Biochemist: The target is the Thoeris protein ThsB TIR-like domain-containing protein from Ruminococcus.

Target sequence: MYSYPTYDIYICHSGIYSENYRKLIKLFNSGKGFCYRCHSDEAALPSMKKARGNFTEMYKKMQRNINASDCIILLLDKSFMKNDRIRFEADYAAAAGKPIIVVNTDGSEMPEELHCAAEVNFSAEEIFCAVRQHCRSK

Starting minibinder sequence: SRRERKEALLADVERNLEEMLAAAAPKLSPASVKMIRATFTLGRSVLLEADSDPEESKYQAADIGRNLRSLVEQAM

Predicted complex (target, then binder):
Amino acid sequence: MYSYPTYDIYICHSGIYSENYRKLIKLFNSGKGFCYRCHSDEAALPSMKKARGNFTEMYKKMQRNINASDCIILLLDKSFMKNDRIRFEADYAAAAGKPIIVVNTDGSEMPEELHCAAEVNFSAEEIFCAVRQHCRSK
Amino acid sequence: SRRERKEALLADVERNLEEMLAAAAPKLSPASVKMIRATFTLGRSVLLEADSDPEESKYQAADIGRNLRSLVEQAM
């Protein structure tokens, strides 16, 4: 009975405290008629003080969160090549058949190995358009 | 140093992984091998970035190793 679809989104980012992540969340929250559910905020690394057995739990949680998402938003910046987590998330998401929307935050060149459904600038209009086009709720 | 200790633990995990991959090679697709190696790379970054003491690091490395073994077995 809901009037608008809710987009299930996984955000690949360099950290939940990053300026770009916060800007994206703020942008999403300001979107008129934009309903979303973010699956990323529990996957942040490396916040753990006591890490016994945590890799398997983190790994399985990452898989579940990506699998539950309709699309992936990847915040691309020049640190991408050094960020093993984001690169893994992109590889896993592609293998799982999830459309990836790349938001180019700093003008970095698009890595050849990164396949995506869209590459957009960090602008509200482009991001919302790409989400509505590629992030299909069931 | 803590980093040197973590690197030694990870070298052992990697050596064991390469032995598993070599033994399982006839039953593994190239895509599976690539994803399993990417999983090791992820585990390495997690351990190196963790704020863990030597005992915690031992448990973390063992956890990574068990995860990789499970992935190899599932991919066969």
């Amino acid at each position: 009975m809901y009037s608008y679809p809710t987009y299930d989104i996984y955000i690949c980012h360099s950290g939940i405290y990053s300026e770009n992540y916060r800007k994206l969340i703020k942008l999403f929250n300001s979107g008129k008629g934009f309903c979303y559910r973010c699956h990323s905020d529990e996957a942040a690394l490396p916040s753990m003080k006591k890490a016994r057995g945590n890799f398997t739990e983190m790994y399985k949680k990452m898989q579940r969160n990506i699998n539950a998402s309709d699309c992936i938003i990847l915040l691309l910046d020049k640190s991408f090549m050094k960020n093993d987590r984001i690169r893994f998330e992109a590889d896993y998401a592609a293998a799982a058949g999830k459309p990836i929307i790349v938001v180019n935050t700093d003008g970095s060149e698009m890595p050849e190995e990164l396949h995506c459904a869209a590459e957009v600038n960090f602008s509200a209009e482009e991001i919302f358009c790409a989400v509505r086009q590629h992030c299909r709720s069931k | 140093s803590r980093r040197e200790r973590k690197e030694a633990l990870l070298a052992d995990v990697e050596r064991n992984l390469e032995e598993m991959l070599a033994a399982a090679a006839p039953k593994l697709s190239p895509a599976s091998v690539k994803m399993i190696r990417a999983t090791f790379t992820l585990g390495r970054s997690v351990l190196l970035e963790a704020d863990s003491d030597p005992e915690e690091s031992k448990y973390q490395a063992a956890d990574i190793g068990r995860n990789l073994r499970s992935l190899v077995e599932q991919a066969m």

Structural biologist: All structures and binding outcomes here are computed from modelled interfaces, and none is measured.

Biochemist: The first trial is G43→E, in the binder's second helix. Should I expect binding to stay intact, or change?

Structural biologist: Expect a large change for the worse. G43 only grazes the target's F55, and with glutamate the complex cannot be modelled reliably. A charge may be poorly accommodated beside that aromatic ring. The starting design remains the incumbent, the best so far.

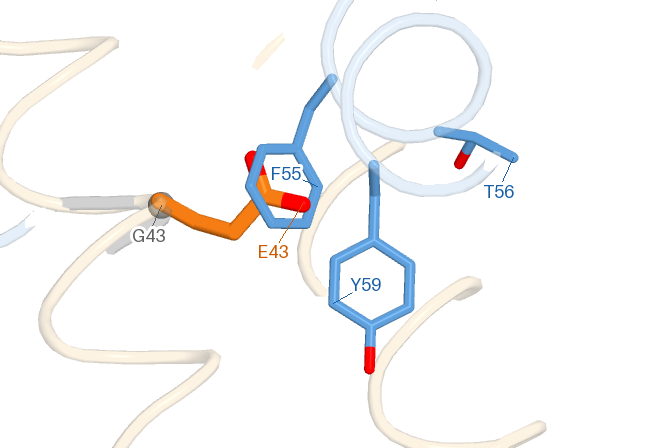
G43→E laid onto the earlier design's pose near the target's F55, T56 and Y59, with the old side chain gray, the new one orange and target residues blue. Each close-up shows one of several predicted models, with close polar atoms joined by dashes; a bond that most other predictions lack is treated as absent in the text.

Biochemist: Is the L42→I variant a poorer binder than the incumbent?

Structural biologist: Yes, it is predicted to be far poorer. L42, in the second helix, nestles among the target's F55, M58, M62, R85 and F88, while isoleucine yields no dependable arrangement. The two are equal in size, so this largely hydrophobic pocket probably selects for shape, and isoleucine branches closer to the backbone.

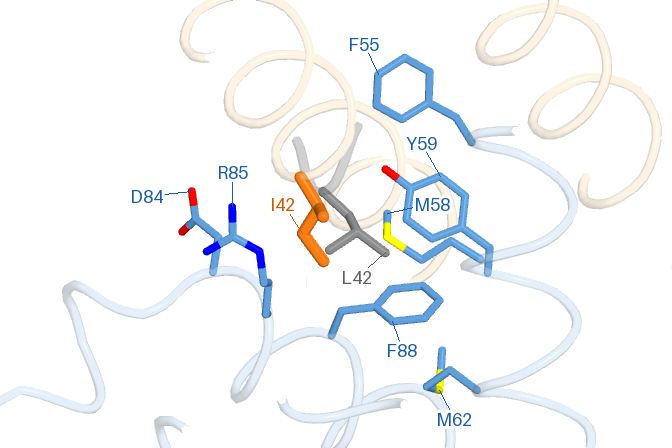
L42→I among the target's F55, M58, M62, R85 and F88.

Biochemist: If we swap in D63→Y, in the third helix, does the binder hold on any differently?

Structural biologist: Yes, it loses much of its predicted hold. D63 touches the target's G53 and T56, and hydrogen-bonds to the T56 side chain and the backbone of F55 and T56. The tyrosine variant finds no convincing placement. I suspect the rigid ring is too bulky so near the target's backbone.

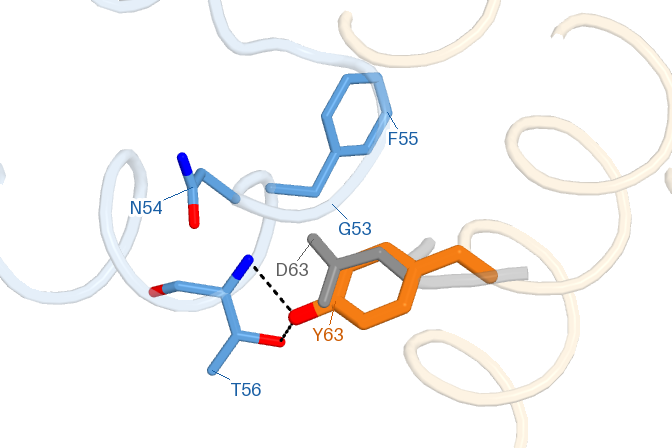
D63→Y beside the target's G53, N54, F55 and T56.

Biochemist: Should I expect V46→P to leave binding intact?

Structural biologist: No, the prediction is much worse. V46 rests against the target's F55 and M58, and proline leaves the binding mode uncertain. Lacking a backbone amide hydrogen, it likely distorts the second helix, which also carries L42.

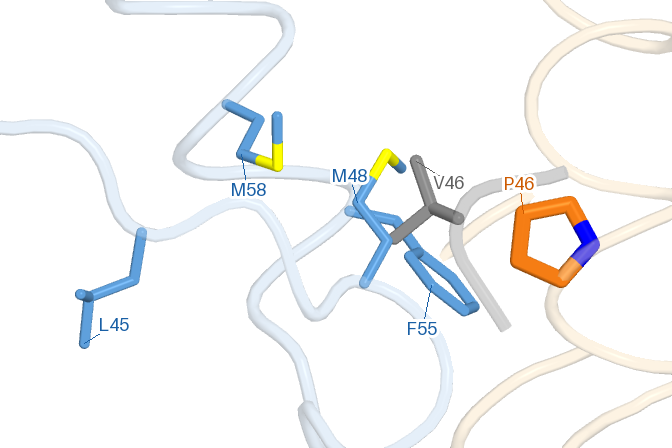
V46→P near the target's M48, F55 and M58.

Biochemist: Is I64→L a poorer binder than the incumbent?

Structural biologist: Yes, poorer by prediction. Either side chain reaches from the third helix to the target's F55. With leucine, the binder's N67 gains contact with the target's T56, but V46 loses F55 and D63 stops packing against T56. The altered branching may unsettle its neighbours.

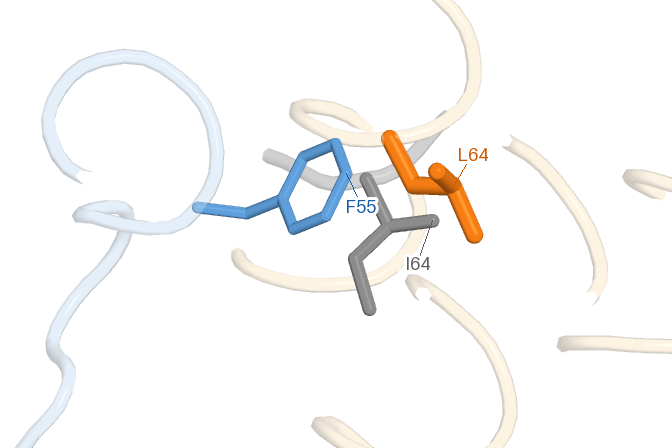
I64→L against the target's F55.

Biochemist: With L71→F, further along that helix, does the binder hold on differently?

Structural biologist: Yes, it is predicted to hold on better, and becomes the incumbent. The contacts don't explain why. Leucine lies against the target's Y59, whereas phenylalanine only brushes it. The binder's V46 also loses the target's M58, and D63 its packing against T56.

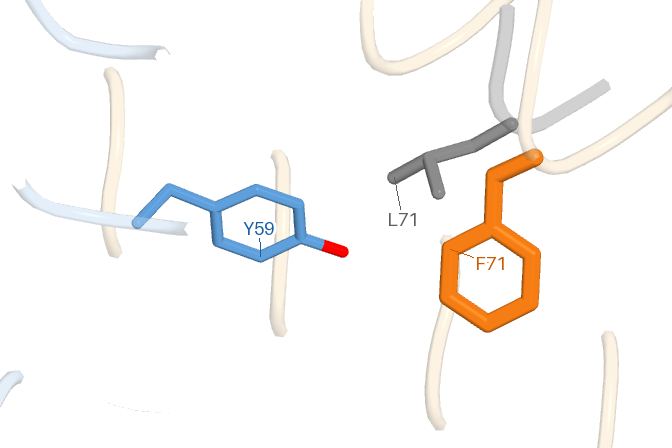
L71→F beside the target's Y59.

Biochemist: Should I expect G43→A, A50→S and N67→F together to change binding?

Structural biologist: They should leave it about intact, so the incumbent stays. A43 meets the target's F55 more fully than glycine, while S50, in a loop, loses a faint touch on M48. F67 trades asparagine's hydrogen bond to the target's T56 for packing across F55, T56 and Y59. Elsewhere, the binder's T39 loses a hydrogen bond to Y59. Gains and losses may cancel.

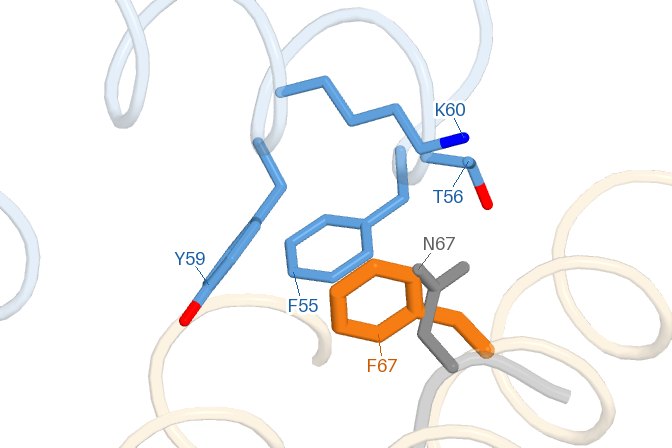
N67→F near the target's F55, T56, Y59 and K60.

Biochemist: Is L42→Y a poorer binder than the incumbent?

Structural biologist: Yes, far poorer in the prediction. Tyrosine keeps the target's F55, R85 and F88, and reaches Y59 and M62 in place of M58. But the binder's S45 loses its hydrogen bond to the target's D84, and M35 loses D91. As with isoleucine, the pocket seems to prefer leucine's shape.

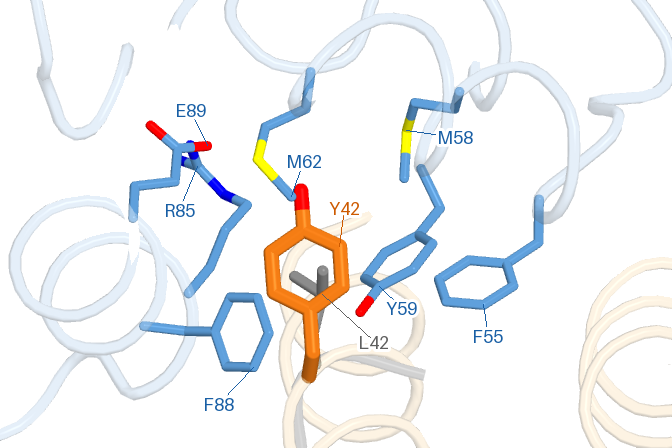
L42→Y among the target's F55, M58, Y59, M62, R85 and F88.

Biochemist: If we swap in N67→A, is the hold any different?

Structural biologist: Yes, the modelled hold weakens. Alanine keeps contact with the target's F55 but cannot hydrogen-bond to T56, and the binder's F71 settling against Y59 does not compensate. Since the phenylalanine variant fared adequately without that bond, alanine may simply be too short.

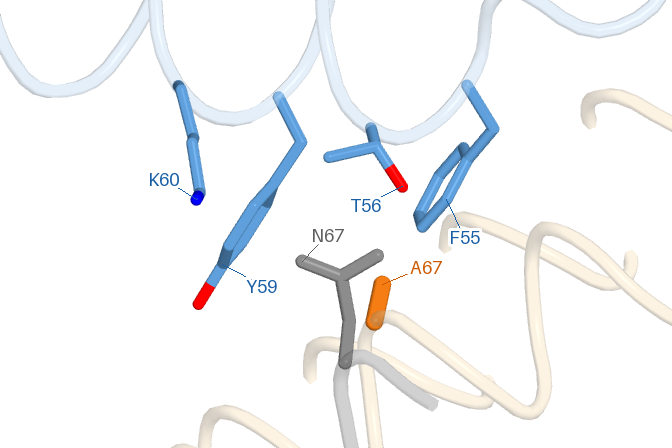
N67→A near the target's F55, T56, Y59 and K60.

Biochemist: What should I expect from A38→S, T39→G and V46→E, all in the second helix?

Structural biologist: A predicted change for the better, and all are carried into the new incumbent. S38 keeps alanine's contact with the target's F88 and adds a hydrogen bond to D91. G39 gives up threonine's packing on the target's Y59 and hydrogen-bonds to it through the backbone. E46 extends valine's contact with F55 to M48 and M58, presumably using its nonpolar stem.

The binder's A31 and K34 also engage the target, at A95 and at D91 and E113 respectively, while L42 and N67 lose F55. The helix may seat better overall, but no single replacement can take the credit.

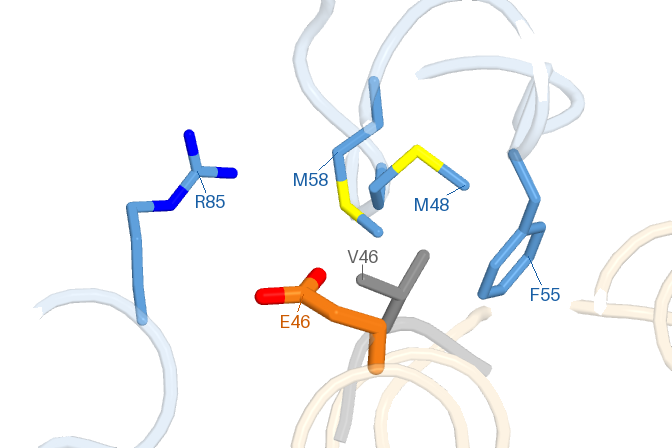
V46→E near the target's M48, F55, M58 and R85.

Biochemist: Is D63→M a poorer binder than this incumbent?

Structural biologist: No, it is predicted to be equivalent, and aspartate stays. Methionine only skims the target's F55 and T56, forfeiting aspartate's hydrogen bonds. Those bonds therefore seem dispensable, perhaps because burying a charge has its own cost. A flexible chain may fit where tyrosine's ring could not.

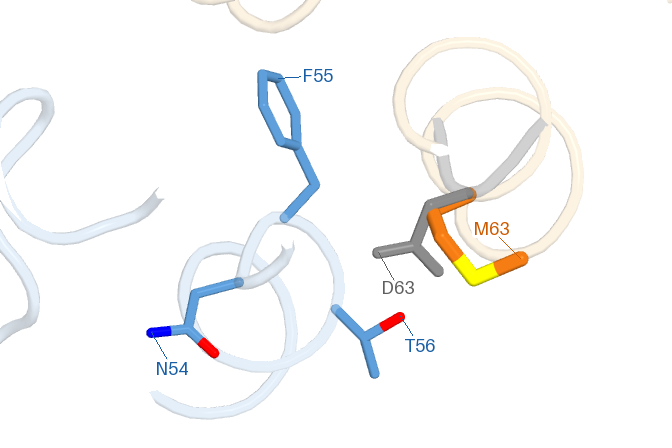
D63→M beside the target's N54, F55 and T56.

Biochemist: With A50→I, N67→Q and Q74→H, does the binder hold on differently?

Structural biologist: Not really; the predicted hold is similar, and the incumbent stays. Where alanine grazed the target's M48, I50 reaches R52 and F55. Q67 keeps the target's Y59 but loses T56, and H74, in the third helix, drops glutamine's hydrogen bond to the target's Q63. New packing may offset the lost polar contacts.

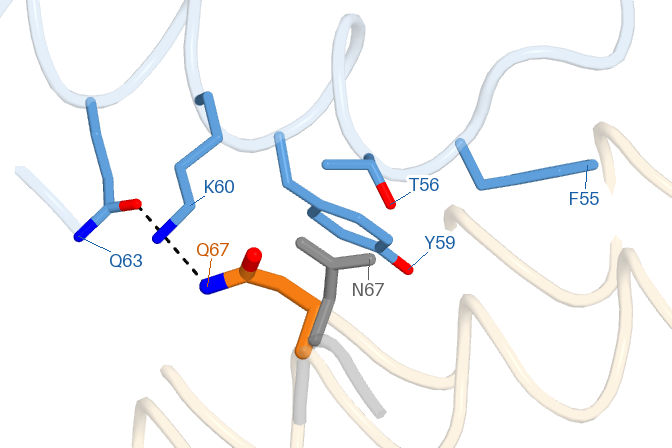
N67→Q near the target's F55, T56, Y59, K60 and Q63.

Biochemist: Should I expect S38→W, T41→Q and S45→I to leave binding intact?

Structural biologist: No, expect it to be far worse. In the incumbent's second helix, S38 hydrogen-bonds to the target's D91, T41 leans on D84, and S45 hydrogen-bonds to D84. The variant has no trustworthy docked structure. Larger side chains may crowd this acidic stretch while removing the hydroxyls that suit it, though I cannot single one out.

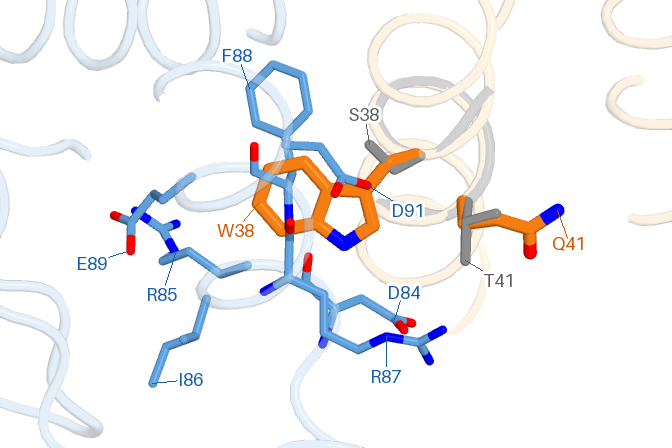
S38→W and T41→Q laid onto the earlier design's pose near the target's D84, R87, F88 and D91.

Biochemist: Is the variant with A31→K, M35→F and E49→D a poorer binder?

Structural biologist: No, it is computed to be equivalent, and is not kept. Along the second helix, K31 retains alanine's contact with the target's A95, and F35 covers F88, D91, Y92 and A95 just as methionine does. The shorter D49 loses the salt bridge to the target's K49, with no evident net penalty in this combination.

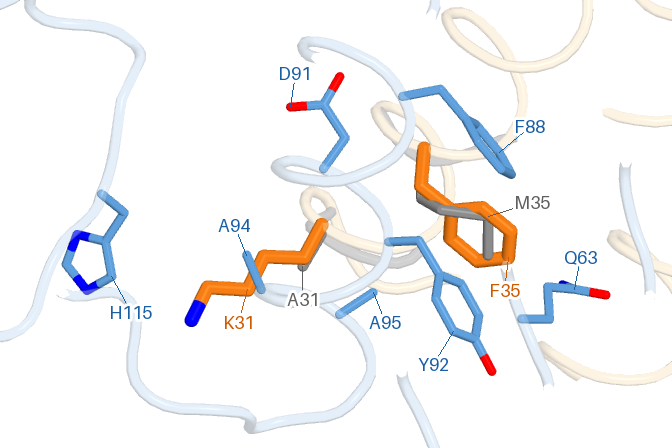
M35→F and A31→K near the target's F88, D91, Y92 and A95.

Biochemist: If we swap in G39→I, does the hold change?

Structural biologist: Yes, the predicted hold drops sharply. Isoleucine keeps the backbone hydrogen bond to the target's Y59 and adds contact with Y59 and F88. The binder's F71, however, leaves F88 for the target's Q63 and Y92. Threonine was accommodated earlier, but this larger hydrophobic branch may wedge between the rings and displace F71.

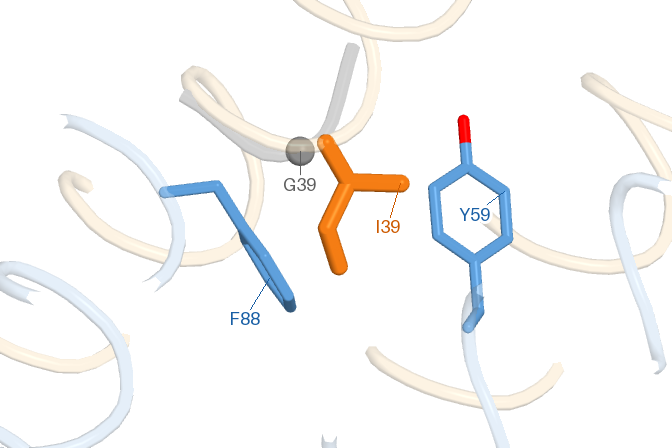
G39→I beside the target's Y59 and F88.

Biochemist: Should I expect Q74→E to change binding?

Structural biologist: It should leave it about intact, and glutamine stays. Both side chains hydrogen-bond to the target's Q63, whose amide can partner either, although the binder's S45 packs less against D84. The added charge seems to matter little.

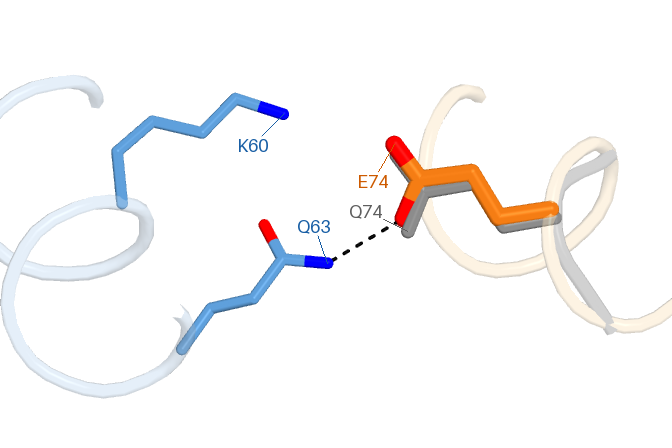
Q74→E near the target's K60 and Q63.

Biochemist: Is the variant with K34→Y, G43→S and D63→E a poorer binder?

Structural biologist: Yes, it is predicted to be far poorer. In the incumbent, K34 forms a salt bridge with the target's D91 and a hydrogen bond to the E113 backbone. The G43 backbone bonds to the target's Y59, and D63 to F55 and T56. The variant cannot be placed with confidence. Losing lysine's charge is one plausible cause, but any of the replacements could contribute.

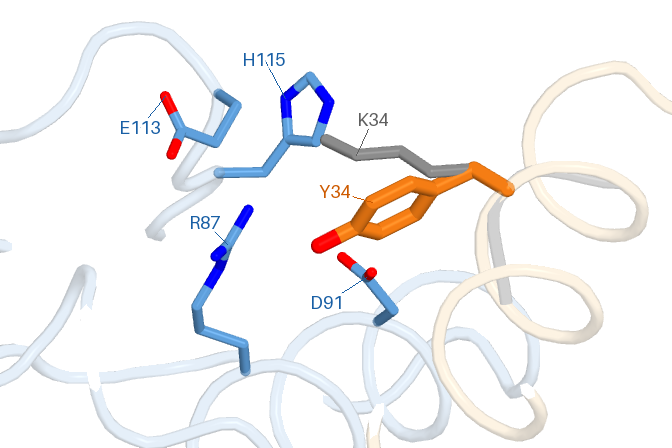
K34→Y laid onto the earlier design's pose near the target's R87, D91, E113 and H115.

Biochemist: With G43→F alone, does the binder hold on differently?

Structural biologist: Yes, it loses predicted hold. The ring lies against the target's F55 and Y59, but the backbone hydrogen bonds from binder positions 39 and 43 to Y59 disappear. The binder's T41 also loses D84, and L42 loses M58. An aromatic group appears less disruptive here than glutamate, yet probably still prevents the helix from sitting close.

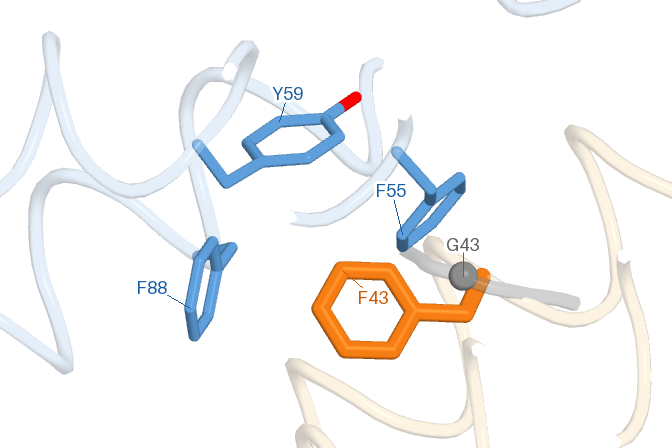
G43→F near the target's F55, Y59 and F88.

Biochemist: Which design is best overall?

Structural biologist: The one carrying A38→S, T39→G, V46→E and L71→F. It is predicted to bind far better than the start, with a confidently modelled interface.

Final sequence: SRRERKEALLADVERNLEEMLAAAAPKLSPASVKMIRSGFTLGRSELLEADSDPEESKYQAADIGRNLRSFVEQAM

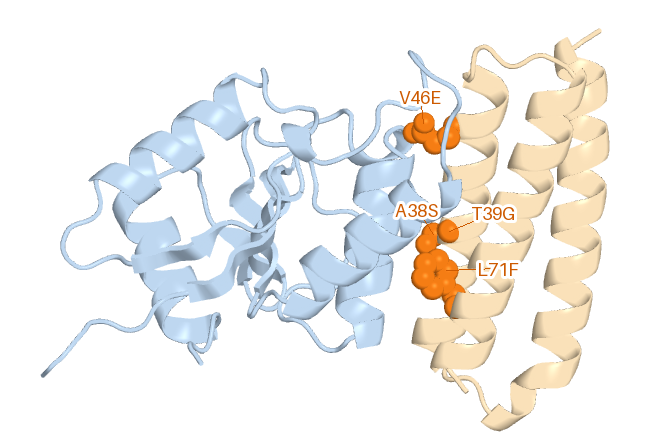
The whole final complex, with the target pale blue, the binder pale orange and side chains that differ from the start as orange spheres.

Biochemist: What does this target want from a binder?

Structural biologist: The predictions favor a closely seated second helix, with leucine at binder position 42 among the target's M58, M62, R85 and F88. They favor glycine at 39 and 43, where the backbone bonds to the target's Y59, though alanine at 43 is tolerated in combination. Position 35 takes methionine or phenylalanine against the target's F88 and Y92, and glutamate at 46 spans M48, F55 and M58. The target's acidic D91 and D84 are met by the binder's K34 and the small hydroxyl-bearing S38, T41 and S45, although these were never varied singly.

In the third helix, the predictions favor isoleucine at 64 against the target's F55, something longer than alanine at 67 near T56 and Y59, and phenylalanine at 71, which now touches Y59 and F88. Position 63 accepts aspartate or methionine, and 74 glutamine or glutamate.

They argue against proline at 46, tyrosine at 63, isoleucine at 39, glutamate or phenylalanine at 43, and isoleucine or tyrosine at 42. Added bulk along the second helix deserves particular caution, because a side chain can gain contacts of its own while its neighbours lose theirs.